# Mutating a minibinder against a Rhizobium MarR regulator

The target is a DNA-binding MarR family transcriptional regulator from Rhizobium: MSKKKGEKKEKAGRKKAPGGAHDLAPALAGAARSMRTVHSRNLLEAGLYSGQDGVILELAEGEALTPGELAHRLGVKAPTMTRTIGRMEAQGFVQRKPDGGDGRQVKVHLTPLGLHSLEKINLATAATNSKALEDFSDKEIRTLLKLLKALNRNLIGEAQSEDEEEVVTD

The starting binder has 66 residues: SNLTPPQKAQIDKIMPVFERMEDLEDKIAALQAAGGDPKEIARLEAQLDGEEALFDKLLDIYLAMN

In silico complex, binder last:
């Protein structure tokens, strides 16, 4: 059924350049910027700070990483990562240890204190999301997330998934 | 859970610096993507370095309050 009925919304799919489509890029950038600002304040209020949360989350997936690997995964410059790691080690959140291989690589390990800070990070993220979604209905939230997911698929260049449109219920 | 007034005031000093750093990073990225003037990029990067040093100082003051 979905195939022919799904075509209804593509009827006017020709995006007009002026107006709504023109506003997309600045609107997305502004919202992302505002979320980062609110999130940074929420982290500070929890005794943490921006950048540190990404390191903790990456290391909490279970694997110790070199500073270079962390910088690459987090998309930050190497000097910035080195300063962040140094501060985190002074705070007791991470520990730099020689790699067991040839001993020339130093890997960053999450300490128990660093792992425990995940709760504070999750609360800061939840507070940021709650602020952003204030006065949104559940339906509005679901629609927003669905549209953002579809937008991201278009930008990454992944093929449109027909399974998500055709598999309604079983 | 409850931040003291000095702690809140210190956060209020940090946040404008964080926002200026975000502004500078965005400007640098946009100029780099557009093949912009290397002298202007270098000027903005020097400005960013100054803001990062200020951020680090204010952050260290805040962390010492805890």
């Amino acid at each position: 059924m979905s195939k022919k009925k799904g075509e209804k919304k593509e009827k006017a799919g020709r995006k007009k350049a002026p107006g709504g489509a023109h506003d997309l890029a600045p609107a997305l950038a502004g919202a992302a910027r505002s979320m980062r600002t609110v999130h940074s304040r929420n982290l500070l209020e929890a005794g943490l700070y921006s950048g540190q949360d990404g390191v903790i989350l990456e290391l909490a997936e279970g694997e110790a990483l070199t500073p270079g690997e962390l910088a690459h995964r987090l998309g930050v410059k190497a000097p910035t990562m080195t300063r962040t790691i140094g501060r985190m080690e002074a705070q007791g959140f991470v520990q730099r240890k020689p790699d067991g291989g040839d001993g020339r690589q130093v890997k960053v390990h999450l300490t128990p204190l660093g792992l425990h800070s995940l709760e504070k990070i999750n609360l800061a993220t939840a507070a940021t999301n709650s602020k952003a979604l204030e006065d949104f209905s559940d339906k509005e939230i679901r629609t927003l997330l669905k549209l953002l997911k579809a937008l991201n698929r278009n930008l990454i260049g992944e093929a449109q998934s027909e399974d998500e449109e055709e598999v309604v219920t079983d | 859970s409850n931040l003291t007034p000095p702690q809140k005031a210190q956060i209020d000093k940090i946040m404008p610096v964080f926002e200026r750093m975000e502004d500078l990073e965005d400007k640098i990225a946009a100029l780099q993507a557009a093949g912009g003037d290397p002298k202007e990029i270098a000027r903005l990067e020097a400005q960013l370095d100054g803001e990062e040093a200020l951020f680090d100082k204010l952050l260290d003051i805040y962390l010492a309050m805890n």

The target's site comprises a helical stretch bearing Arg33, Arg36, Thr37, Ser40, Arg41, Leu44 and Glu45, loop residues including Gly47, Tyr49 and Ser50, and another helical patch with Arg83, Arg87 and Gln91. The binder meets it with two helices.

All structures and effects here come from computation, not from experiment. Each mutant is compared with the parent sequence, meaning the best design so far.

## Leucine 59 to glutamate

What happens when leucine 59, in the binder's second helix, becomes glutamate? The mutation is predicted to diminish binding. Leu59 rests against the target's Tyr49 and Arg87. Glutamate forms a salt bridge with Arg87 and a hydrogen bond to the Ser50 backbone but leaves Tyr49, suggesting that these polar gains cannot replace nonpolar packing.

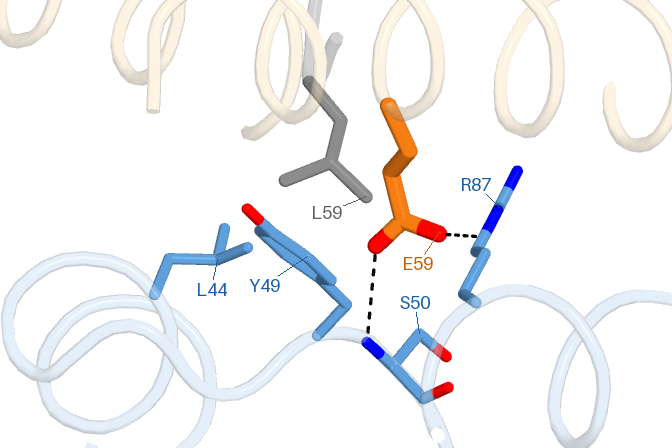
Leucine 59 to glutamate near the target's Tyr49, Ser50 and Arg87, with the old side chain gray, the new one orange and target residues blue. Throughout, dashed lines are the polar contacts of just the one model drawn; some don't hold up in repeat predictions, and the text doesn't count them.

## Glutamate 45 to proline

How does the binder's second helix take glutamate 45 to proline? The mutation is predicted to be harmless, though it offers no gain and is dropped. Proline often disrupts helices, but neither residue makes lasting contact with the target.

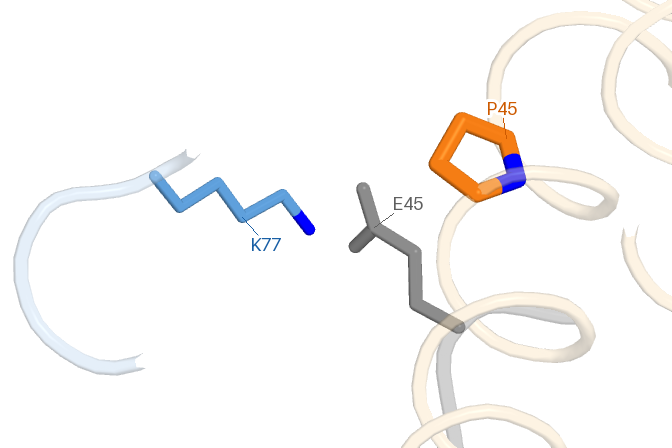
The binder's glutamate 45 to proline, with the target's Lys77.

## Isoleucine 11 to valine and leucine 59 to tyrosine

What about isoleucine 11 to valine, in the first helix, together with leucine 59 to tyrosine? This mutant scores below the parent sequence. The shorter valine keeps the target's Arg41 and Leu44 but loses Glu45. Tyrosine retains leucine's partners, reaches Leu44, and hydrogen-bonds to Gln91 and the Gly47 backbone. Either mutation could be responsible.

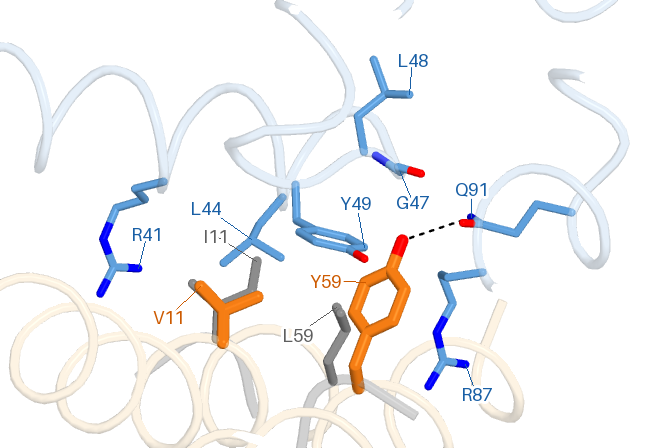
Isoleucine 11 to valine and leucine 59 to tyrosine, with the target's Arg41, Leu44, Gly47, Tyr49, Arg87 and Gln91.

## Isoleucine 11 to phenylalanine and glutamate 19 to glutamine

How does the first helix fare with isoleucine 11 to phenylalanine and glutamate 19 to glutamine? The pair is expected to hurt badly. In the parent sequence, Ile11 nestles against the target's Arg41, Leu44 and Glu45, while Glu19 touches Thr37 and makes a backbone hydrogen bond with Arg33. The mutant cannot be placed reliably on the target, so crowding by the ring is only a guess.

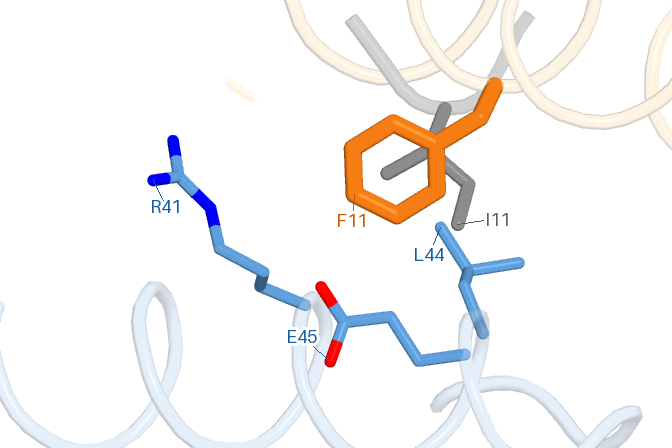
Isoleucine 11 to phenylalanine, with the target's Arg41, Leu44 and Glu45.

## Aspartate 26 to glutamate and tyrosine 62 to lysine

What comes of aspartate 26 to glutamate plus tyrosine 62 to lysine? Predicted binding is about unchanged, and the parent sequence stays. Glutamate preserves the first helix's salt bridge to the target's Arg33. On the second helix, lysine only grazes the target's Leu44, giving up tyrosine's packing and hydrogen bond to that residue's backbone. Those contacts may be dispensable, or the two effects may cancel.

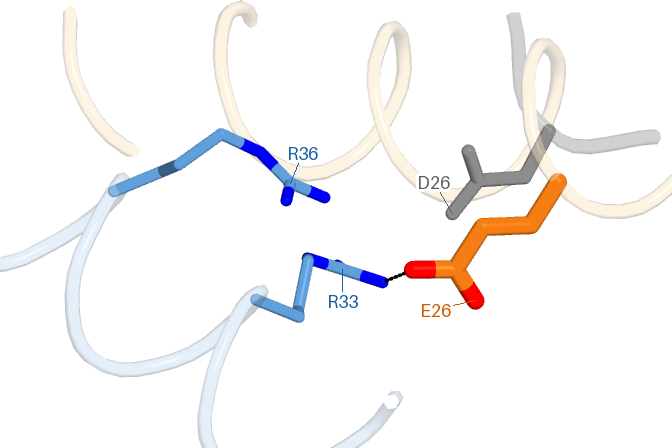
Aspartate 26 to glutamate, with the target's Arg33 and Arg36.

## Leucine 59 to methionine

How does leucine 59 to methionine compare? It is predicted to be harmful. Methionine keeps the target's Tyr49 and trades Arg87 for Leu44. Being nonpolar is apparently not enough, and leucine's compact, branched shape may fit best between Tyr49 and Arg87.

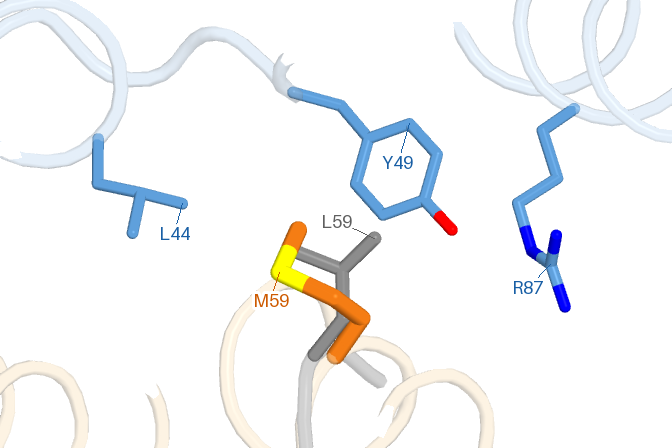
Leucine 59 to methionine, with the target's Leu44, Tyr49 and Arg87.

## Phenylalanine 18 to leucine

Does phenylalanine 18 to leucine, in the first helix, make a difference? The mutant scores level with the parent sequence and is set aside. The ring lies against the target's Thr37 and Ser40, whereas leucine just brushes Ser40 and Leu44, so aromatic packing seems optional here.

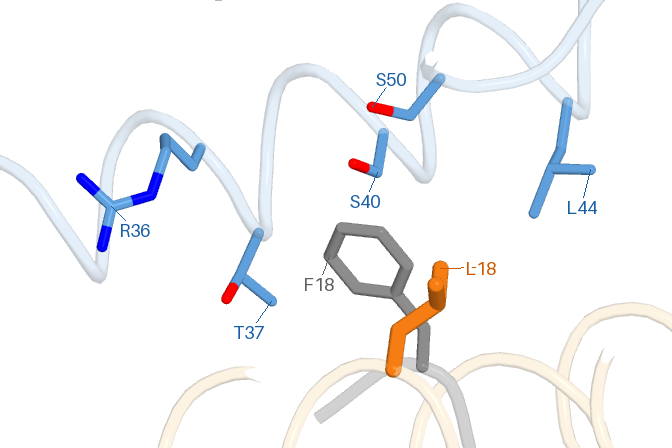
Phenylalanine 18 to leucine, with the target's Thr37, Ser40 and Leu44.

## Methionine 15 to asparagine

And methionine 15 to asparagine, a helical turn earlier? This is expected to hurt. Methionine spans the target's Thr37, Ser40 and Arg41, but the short, polar asparagine reaches only Arg41. The binder's Ile11 and Asp12 also lose their packing and salt bridge, respectively, with Arg41, suggesting that methionine steadies the whole patch.

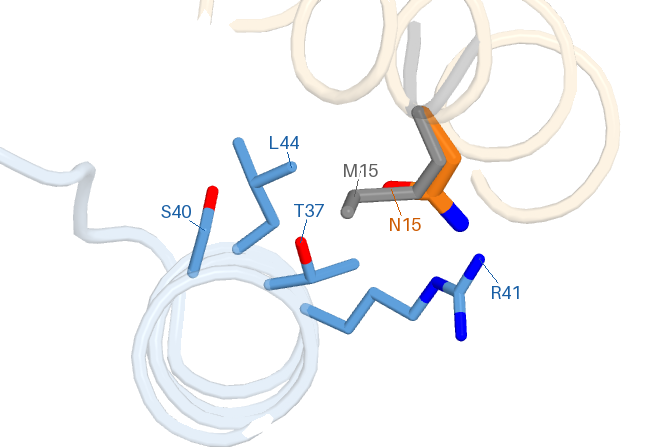
Methionine 15 to asparagine, with the target's Thr37, Ser40 and Arg41.

## Isoleucine 11 to leucine

What does isoleucine 11 to leucine do? It is predicted to diminish binding sharply. Leucine touches the same target residues, Arg41, Leu44 and Glu45, yet the binder's Ile14 loses Leu44, Met15 loses Ser40, and Glu19 loses its hydrogen bond with Arg33. Moving the side chain's branch point may change how the entire helix sits.

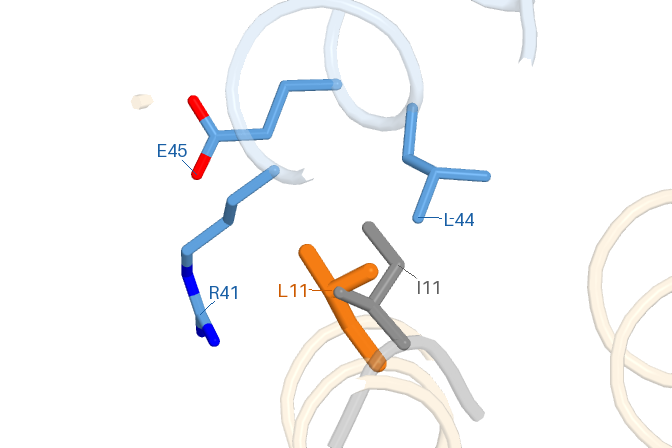
Isoleucine 11 to leucine, with the target's Arg41, Leu44 and Glu45.

## Methionine 15 to arginine and glutamate 22 to aspartate

What follows from methionine 15 to arginine with glutamate 22 to aspartate? The mutant scores far below the parent sequence, and no trustworthy bound structure emerges. Arginine would put positive charge beside the target's Arg41, while the shorter aspartate might strain Glu22's salt bridge with the target's Arg36. These possibilities cannot be separated.

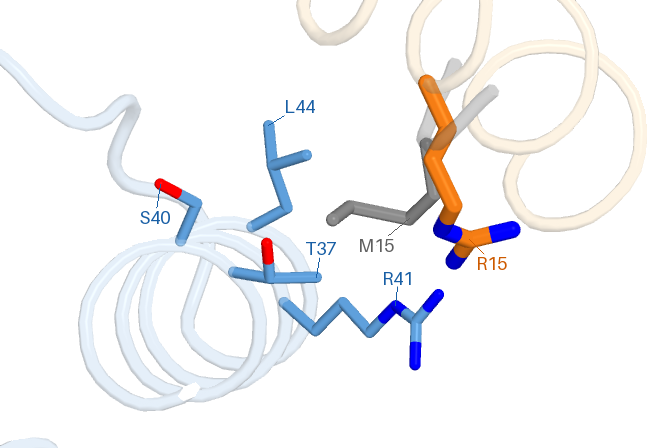
Methionine 15 to arginine, with the target's Thr37, Ser40 and Arg41.

## Leucine 63 to tryptophan

What is the effect of leucine 63 to tryptophan, late in the second helix? It is predicted to be harmful. Tryptophan keeps leucine's contact with the target's Tyr49 and adds Gln91, so the contacts do not explain the decline.

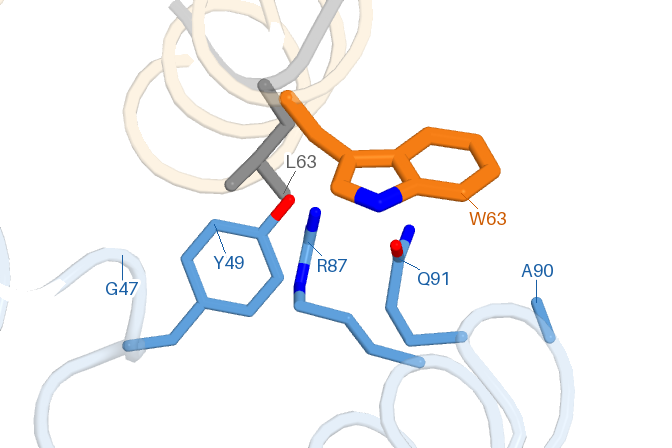
Leucine 63 to tryptophan, with the target's Tyr49 and Gln91.

## Asparagine 66 to isoleucine

What about asparagine 66 to isoleucine, in the binder's terminal loop? The mutation is predicted to boost binding, and this mutant becomes the parent sequence. Asparagine has no stable partner on the target, while isoleucine settles against Gly47. Glycine lacks a side chain, which probably lets a nonpolar group lie close to the backbone.

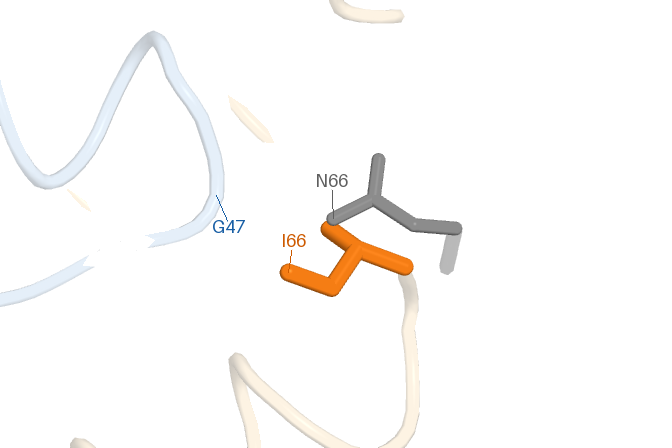
Asparagine 66 to isoleucine, with the target's Gly47.

## Isoleucine 66 to serine

How does isoleucine 66 to serine fare? It scores below the parent sequence, so isoleucine stays. Although the binder's Phe18 gains contact with the target's Thr37, the small, polar serine lets go of Gly47. As with asparagine, this points to the value of nonpolar bulk here.

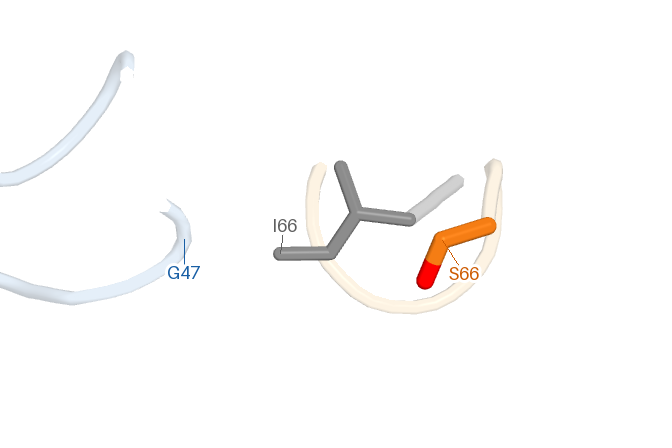
Isoleucine 66 to serine, with the target's Gly47.

## Phenylalanine 55 to tyrosine

Does phenylalanine 55 to tyrosine, in the second helix, matter? It is expected to help and is carried forward. Phenylalanine has no persistent target contact, and tyrosine only skims the target's Tyr49 and Ser50. Its hydroxyl may suit this polar edge, though such faint contact explains little.

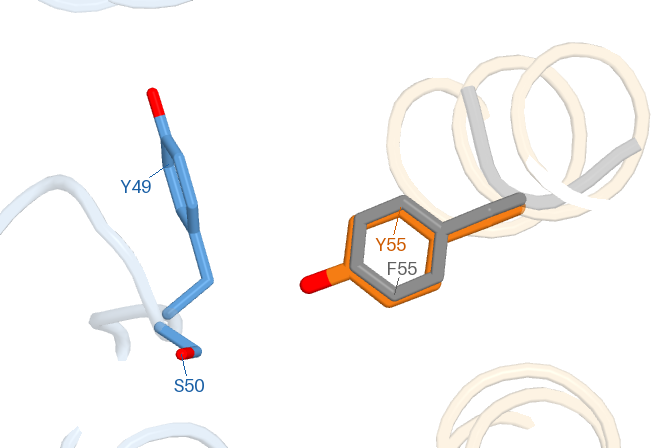
Phenylalanine 55 to tyrosine, with the target's Tyr49 and Ser50.

## Glutamate 19 to asparagine and leucine 63 to tryptophan

What if glutamate 19 to asparagine accompanies leucine 63 to tryptophan? Together they are predicted to diminish binding greatly. Glu19 merely touches the target's Thr37, whereas asparagine hydrogen-bonds to it and makes a backbone hydrogen bond with Arg33. Tryptophan leaves the target's Tyr49 for Gln91 and Phe93. It scored lower alone in an earlier parent sequence and may contribute here, but asparagine's share is unknown.

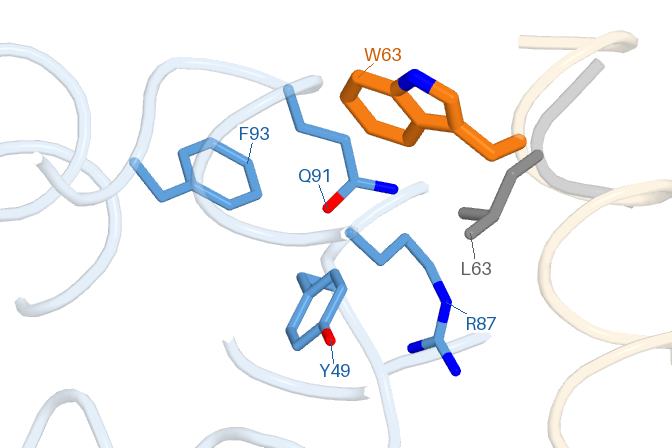
Leucine 63 to tryptophan, with the target's Tyr49, Gln91 and Phe93.

## Aspartate 23 to tyrosine and glutamate 25 to lysine

What do aspartate 23 to tyrosine and glutamate 25 to lysine do in the first helix? The pair is predicted to be helpful, and both are kept. Tyrosine replaces a salt bridge to the target's Arg33 with packing, plausibly because aromatic rings sit well against arginine. Position 25 stays clear of the target before and after, but the charge reversal could act indirectly, so neither mutation earns sole credit.

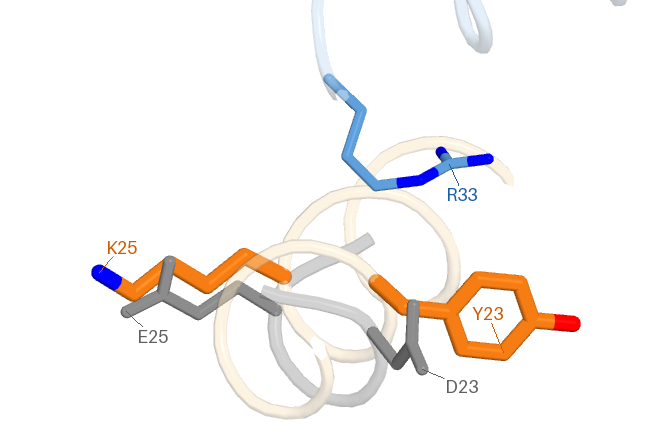
Aspartate 23 to tyrosine and glutamate 25 to lysine, with the target's Arg33.

## What this target wants from a binder

The best design carries Tyr23, Lys25, Tyr55 and Ile66, scores far above the start, and has a confidently predicted interface: SNLTPPQKAQIDKIMPVFERMEYLKDKIAALQAAGGDPKEIARLEAQLDGEEALYDKLLDIYLAMI

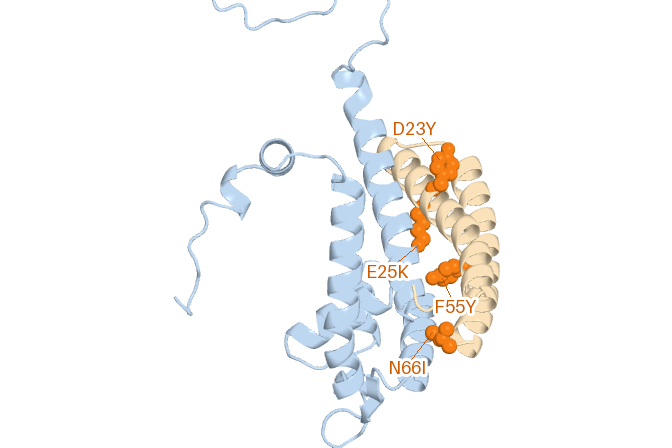
The final complex, with the target pale blue, the binder pale orange and side chains that differ from the start as orange spheres.

The predictions favor nonpolar side chains of particular shapes. The binder's Ile11 and Met15 cover the target's helix from Thr37 to Glu45, Leu59 and Leu63 lie against Tyr49 and Arg87, and Ile66 covers Gly47. Tyrosine is favored at binder position 55, despite having no steady contact in the final model, and at 23 when paired with Lys25.

Acidic binder residues answer the target's positive charges: Asp12 pairs with Arg41, Glu22 with Arg36, Asp26 with Arg33 and Arg36, Asp49 with Lys77, Asp56 with Arg83 and Arg87, and Asp60 with Arg87. Their individual worth is untested.

Binder positions 18 and 45 appear more forgiving. The predictions argue against leucine at 11, glutamate or methionine at 59, tryptophan at 63, and small polar residues at 15 or 66. Extra hydrogen bonds or contacts do not by themselves ensure better predicted binding.